Designing a minibinder for a bacterial transposase

The surface covered by the starting binder runs along a helix of a bacterial transposase, where leucines, valines and phenylalanines lie among charged side chains. The binder has 70 residues and meets this surface with two helices joined by a loop. All structures and binding outcomes here are computed predictions, and none has been measured in an experiment.

The target, which may be one domain of the protein: MQKGYSKEFKETLIAFYHSGQSVTQLSKEYDVAPATIYKWIDLYSKSNESSVSKADFLELKRQLAKVKEERDILKKVLTIFAEKKK

The starting design: SREERNEARKEESRRLLAIIDRLIEELANTRAEMLRVGRTEPLDRKAQRILSRIKALSARVASLLAAIAQ

Here is the predicted structure of the unmutated complex.
Amino acid sequence: MQKGYSKEFKETLIAFYHSGQSVTQLSKEYDVAPATIYKWIDLYSKSNESSVSKADFLELKRQLAKVKEERDILKKVLTIFAEKKK
Amino acid sequence: SREERNEARKEESRRLLAIIDRLIEELANTRAEMLRVGRTEPLDRKAQRILSRIKALSARVASLLAAIAQ
């Protein structure tokens, strides 16, 4: 019987690794063989940018650009109203 | 008077836009951190809170300016 690891679990371990935890610490804490963790690190480093993670960063970039554009429009309208002051 | 109300609206709009500027910088910094260390639940929540607040404040500024235009 195979004990499956969810995508979210694997991603969490990878995030902890990139935040400074060692593979040895992660292996001990979560009961996952070090070789398995190294495989996930390698696999996810190659595909991480082209999967769900990449789409999330692109969407946040899009939202950031949108709110900046709206802010600029609002500033221009306010400047017009301020210029009519006597 | 209408003039006094409009001056108050302009001043409030300036104040809110300054807050929006700061929040946009915070959101950009949060995104940069996510790119360096990866997504985490705390960072996702922070980004969504900042984004929601920017949208709410922008809607308020738009409403203030629309009232001046009438």

Every swap is made in the binder. Each variant is built on the running best, initially the starting design, and compared with it.

1. What happens with histidine in place of Leu65, late in the second helix? The variant ranks about the same and is set aside. Histidine lies against the target's Leu74, Val77, Leu78 and Phe81 just as leucine does, suggesting that this nonpolar patch tolerates a somewhat polar ring.

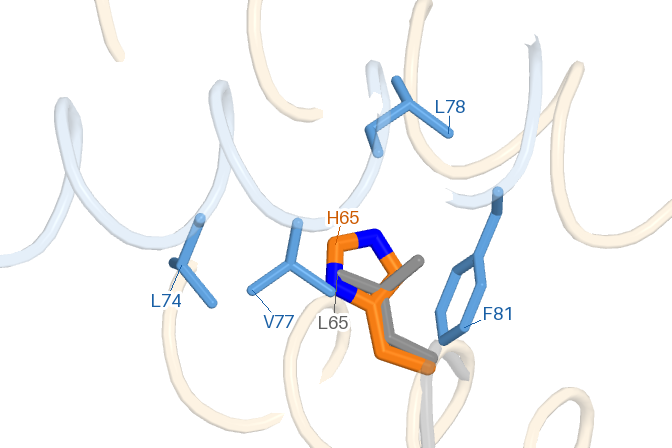
Histidine (orange) in place of Leu65 (gray, overlaid), with the target's Leu74, Val77, Leu78 and Phe81 in blue. Dashes in these pictures mark polar contacts in a single prediction; the description keeps to bonds found in a majority of the models.

2. How does the first helix take isoleucine in place of Lys10 and valine in place of both Asp21 and Ile24? The predicted loss is large. In the running best, Lys10 hydrogen-bonds to the backbone of target Phe81, Asp21 forms salt bridges with target Arg71 and Lys75, and Ile24 rests on target Val67, Lys68 and Arg71. The variant cannot be placed reliably. Its new side chains could not make those polar links, but no single swap can be blamed.

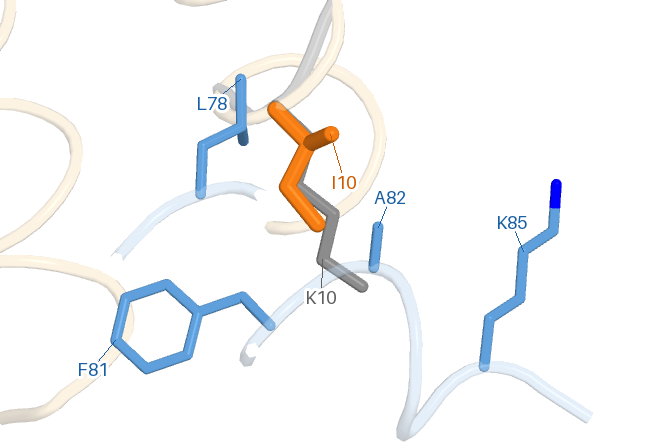
Isoleucine in place of Lys10, overlaid on the earlier pose near target Leu78 and Phe81.

3. What about valine in place of Arg31, in the first helix? Predicted binding is essentially unchanged, so arginine stays. Arginine reaches the target's Leu60 and Lys61, while the shorter valine meets only Leu60, apparently at little net cost.

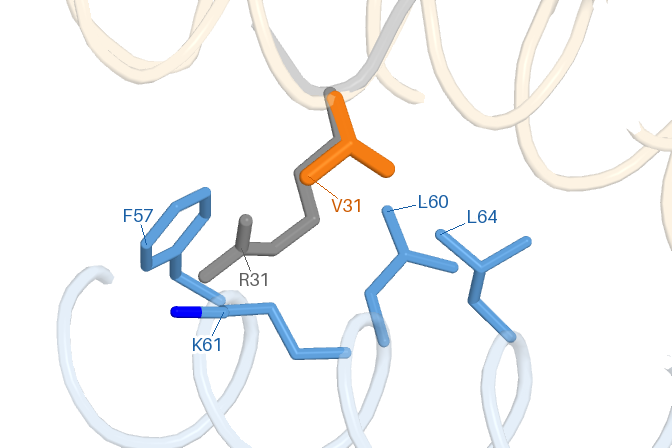
Valine in place of Arg31, near target Phe57, Leu60, Lys61 and Leu64.

4. What comes of glutamate in place of Ile24, phenylalanine in place of Leu51 and asparagine in place of Ala69? The variant ranks far worse. Beforehand, Leu51 contacts target Gln63 and Ala69 only grazes target Phe81; afterward, there is no dependable model of the complex. Putting a charge where Ile24 covers target Val67 is one plausible cause.

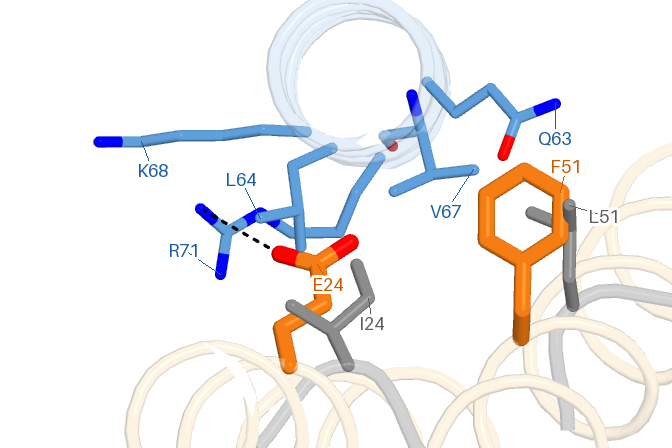
Glutamate in place of Ile24 and phenylalanine in place of Leu51, near target Gln63, Val67 and Arg71.

5. How do arginine in place of Glu7, glutamate in place of Leu51 and proline in place of Leu65 fare? They are expected to reduce affinity sharply. The new contacts are uncertain, and each swap is suspect: arginine reverses the charge paired with target Lys85, glutamate replaces a nonpolar contact with target Gln63, and proline tends to disrupt helices.

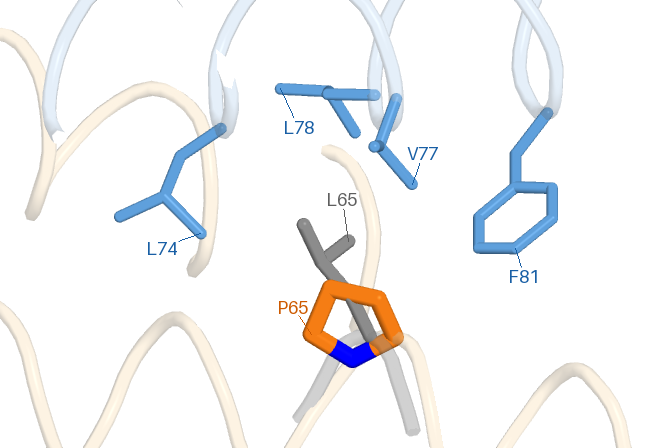
Proline in place of Leu65, overlaid on the earlier pose near target Leu74, Val77, Leu78 and Phe81.

6. What does aspartate in place of Leu65 do? It is strongly disfavored by the calculation, which finds no convincing bound arrangement. Since histidine is tolerated here, the likely problem is the cost of stripping water from a negative charge against the target's Leu74, Val77, Leu78 and Phe81.

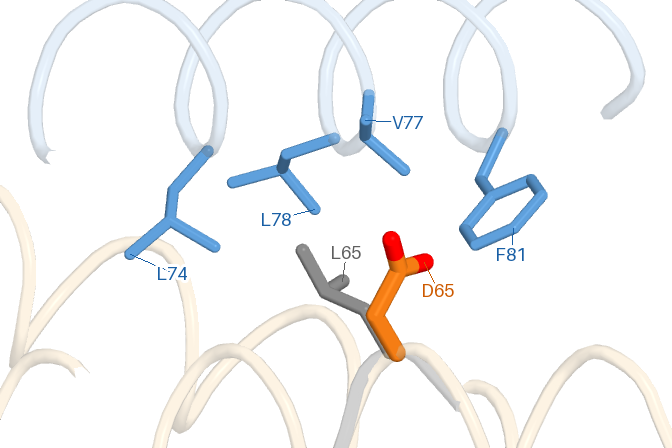
Aspartate in place of Leu65, overlaid on the earlier pose near target Leu74, Val77, Leu78 and Phe81.

7. What follows from lysine in place of Leu27, tyrosine in place of Leu35 and isoleucine in place of Ala47? The trio is predicted to diminish binding greatly. These positions keep their respective target partners, Leu64, Phe57 and Leu60, and lysine even adds a hydrogen bond to the Leu60 backbone. However, the binder's Met34 and Arg39 lose contact with target Phe57. Extra bulk or a partly buried charge may disturb the fit.

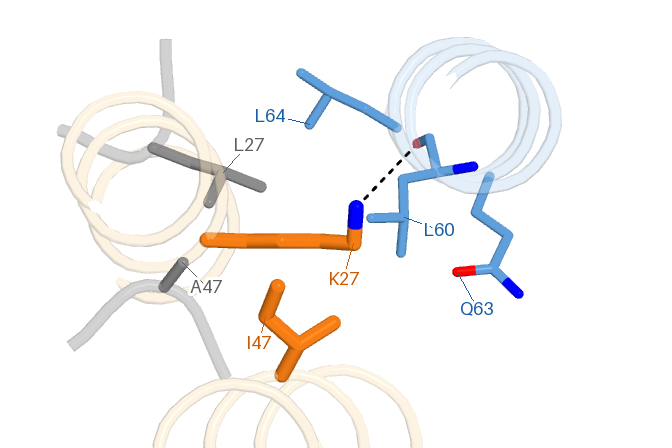
Lysine in place of Leu27 and isoleucine in place of Ala47, near target Leu60, Gln63 and Leu64.

8. What comes of aspartate in place of Leu35, arginine in place of Glu41 and phenylalanine in place of Leu65? This is a predicted gain, and all three swaps enter the running best. Asp35 still touches target Phe57, and Phe65 covers the same patch as leucine. Arg41, at the start of the second helix, brushes target Ser50, Ser51 and Val52, whereas glutamate has no stable partner.

Nearby, the binder's Arg39 stops packing against target Asp56 and forms a backbone-to-backbone hydrogen bond with target Val52, which the binder's Asp44 now contacts too. This extension of the interface may explain the gain, though no one swap can take the credit.

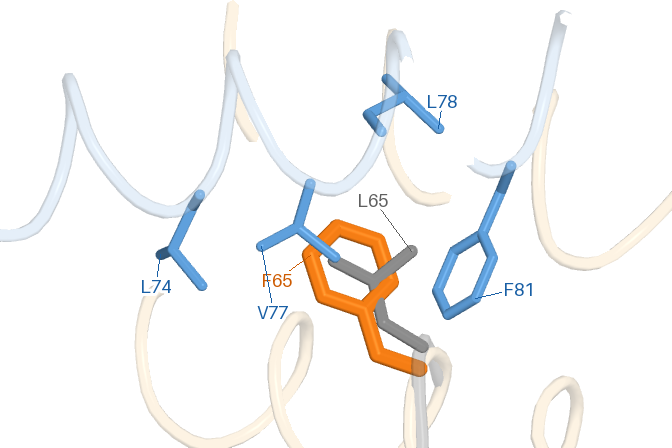
Phenylalanine in place of Leu65, near target Leu74, Val77, Leu78 and Phe81.

9. How do aspartate in place of Glu3, threonine in place of Val37 and lysine in place of Arg39 fare? The ranking hardly moves, and none is kept. Position 3 loses a faint contact with target Lys85, and position 37 has no lasting contact either way. Lys39 sheds some of arginine's contacts but still touches target Phe57 and keeps the bond between its own backbone and that of target Val52, which may matter more.

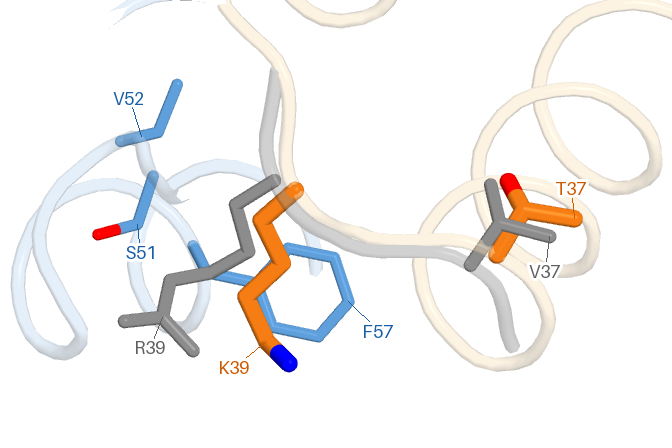
Lysine in place of Arg39 and threonine in place of Val37, near target Ser51, Val52 and Phe57.

10. What about glutamate in place of Leu27, in the first helix? It ranks far worse, with no trustworthy placement on the target. Leucine sits against target Leu64, a nonpolar partner that offers a charge no compensation. The loss in variant 7, which puts lysine here, is consistent with that reading.

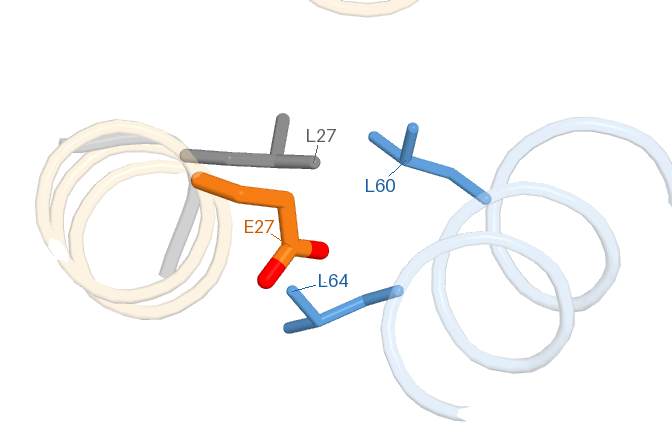
Glutamate in place of Leu27, overlaid on the earlier pose near target Leu60 and Leu64.

11. What does valine in place of Thr40 do in the loop? Expected affinity stays about level, and threonine remains. Threonine only skims target Val52, and valine skims both that residue and target Ala15, probably too lightly to matter.

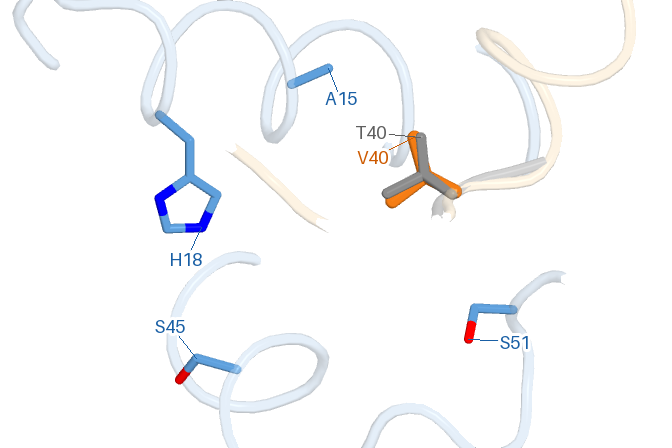
Valine in place of Thr40, near target Ala15, His18, Ser45 and Ser51.

12. What happens with glutamine in place of Phe65? The calculation has no clear preference, so phenylalanine stays. Glutamine still lies against target Val77 and Phe81, and trades packing with target Leu74 and Leu78 for a hydrogen bond to the Leu74 backbone. An aromatic ring thus seems unnecessary here.

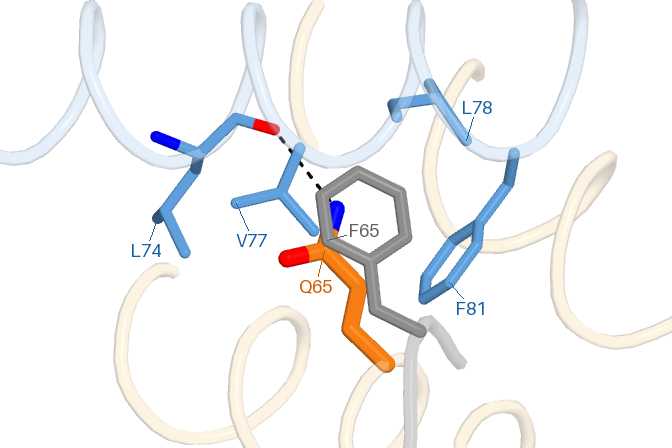
Glutamine in place of Phe65, near target Leu74, Val77, Leu78 and Phe81.

13. How does the second helix take histidine in place of Gln48? The variant ranks alongside the running best and is not adopted. Both side chains make only glancing contact with target Leu60, suggesting a peripheral position.

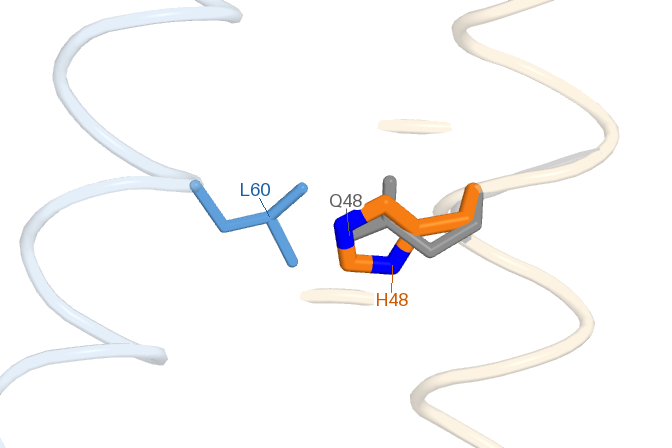
Histidine in place of Gln48, near target Leu60.

14. And glutamate in place of Ile54, on the same helix? This swap is expected to reduce affinity severely. Isoleucine presses against target Val67, while the variant yields no reliable complex. As at position 27, a carboxylate probably cannot stand in for a hydrophobic contact.

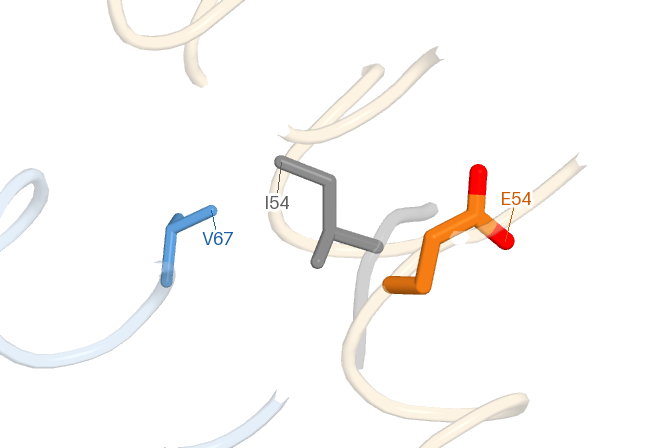
Glutamate in place of Ile54, near target Val67.

15. What about alanine in place of nearby Ser52? Predicted binding is much the same, and serine is retained. Neither residue consistently touches the target, which likely explains the indifference.

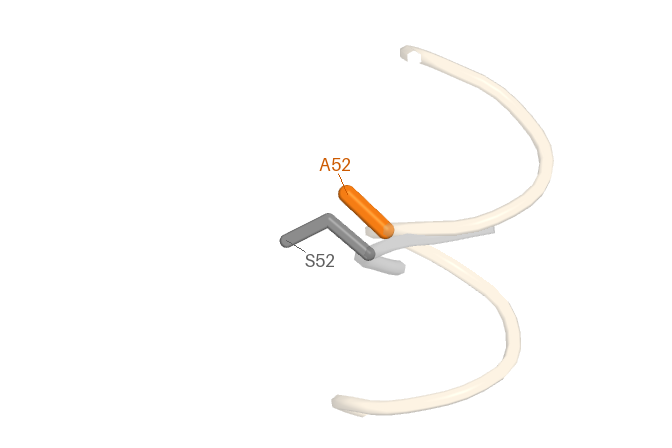
Alanine in place of Ser52, with no target residue close enough to show.

16. What follows from valine in place of Leu17, glutamine in place of Arg39 and phenylalanine in place of Leu51? The result is a large predicted loss. Position 17 shifts from target Leu74 and Lys75 to Lys75 and Leu78, while the binder's Lys10 and Ser13 lose their hold on Leu78. Gln39 lacks arginine's hydrogen bonds to target Val52. Phe51 keeps leucine's partners, target Gln63 and Val67. Both ends of the interface appear to loosen, but the swaps' shares cannot be separated.

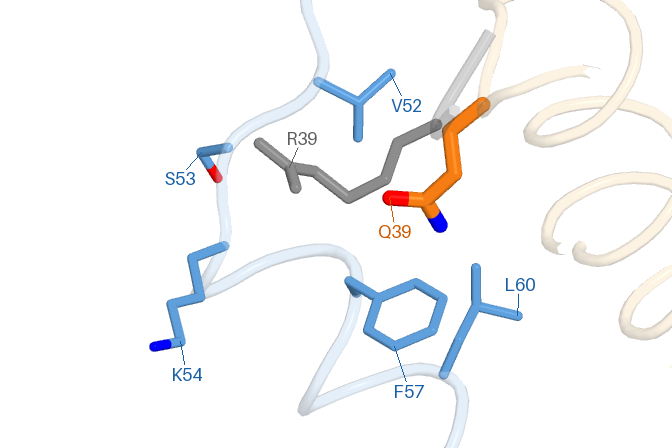
Glutamine in place of Arg39, near target Val52, Ser53, Lys54 and Phe57.

17. What does valine in place of Arg31 do in the present running best? It is expected to enhance affinity and is carried forward. Valine keeps arginine's contacts with target Phe57, Leu60 and Lys61 while removing a positive charge close to that lysine. The binder's Asp35 now forms a salt bridge with Lys61, and its Arg41 settles against target Ser51. Variant 3 has leucine at position 35 and cannot make this bridge, which may be why the same swap is neutral there.

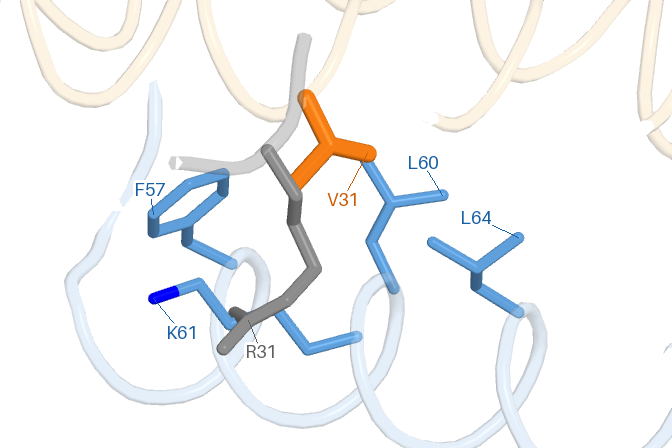
Valine in place of Arg31, near target Phe57, Leu60, Lys61 and Leu64.

18. How do glycine in place of Asp21, histidine in place of Ile24 and phenylalanine in place of Leu51 fare? They are heavily disfavored by the calculation. Glycine gives up the salt bridges to target Arg71 and Lys75 and may destabilize the helix. His24 keeps isoleucine's partners and adds a hydrogen bond to the backbone of target Val67, while Phe51 extends to target Leu60 and Leu64. Elsewhere, the binder's Arg39 loses its backbone pairing with target Val52, and its Lys55 loses a hydrogen bond to target Gln63. The added contacts seem not to repay the missing polar links.

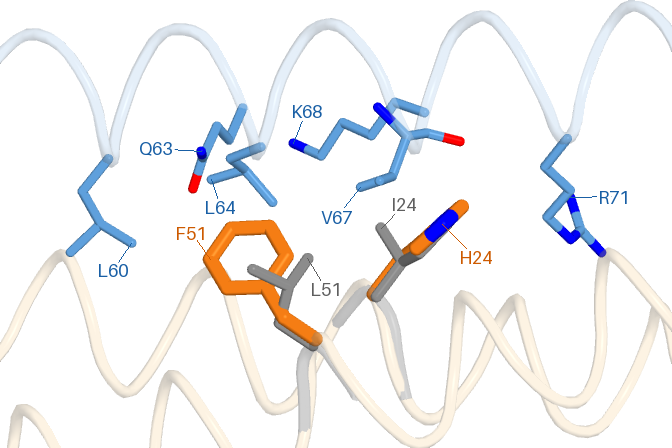
Histidine in place of Ile24 and phenylalanine in place of Leu51, near target Leu60, Gln63, Leu64, Val67 and Arg71.

19. What happens with tryptophan in place of Glu3, early in the first helix? The variant ranks about the same and is not kept. A salt bridge with target Lys86 becomes packing against the same lysine, apparently an even trade at the edge of the interface.

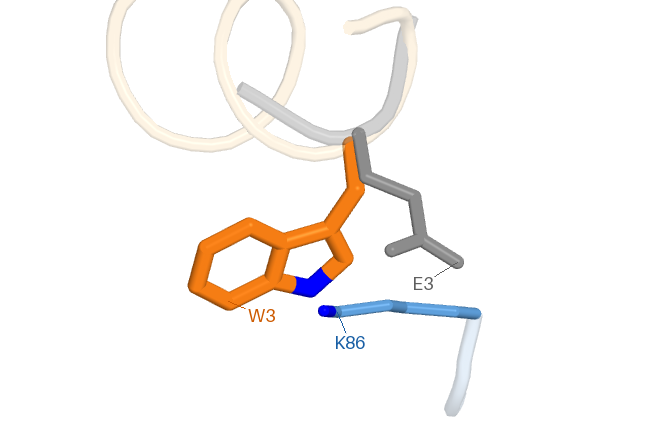
Tryptophan in place of Glu3, near target Lys86.

The overall best is variant 17, which ranks far better than the start and has a confidently predicted interface. It carries valine in place of Arg31, aspartate in place of Leu35, arginine in place of Glu41 and phenylalanine in place of Leu65.

Its sequence: SREERNEARKEESRRLLAIIDRLIEELANTVAEMDRVGRTRPLDRKAQRILSRIKALSARVASLFAAIAQ

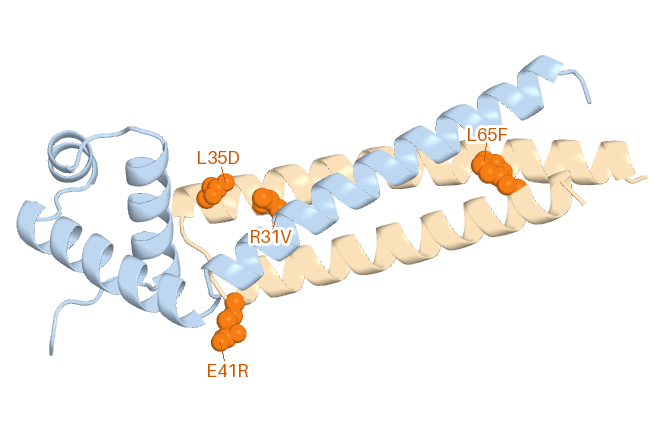
The whole final complex, with the target in pale blue, the binder in pale orange and side chains that differ from the start as orange spheres.

Against this target, the predictions favor a hydrophobic binder face covering the helix from target Phe57 to Phe81. The clearest evidence is for the binder's Leu27 and Ile54, opposite target Leu64 and Val67. Binder residues Leu17, Ile24 and Leu51 also line this face, though they change only in combined swaps, all of which rank far worse. Binder position 65 is more permissive, accepting leucine, phenylalanine, histidine or glutamine.

Around that core, the favored design pairs Asp21 with target Arg71 and Lys75, and bonds the loop backbone at position 39, where arginine or lysine serves, to target Val52. Near target Lys61, it combines a small nonpolar residue at 31 with an acidic one at 35. The swaps tried at binder positions 3, 37, 40, 48 and 52 matter little. The predictions argue most directly against negative charge at binder positions 27, 54 and 65 and, more tentatively, against proline or glycine in the contacting helices and swaps that sacrifice the Asp21 salt bridges or the loop's backbone bond.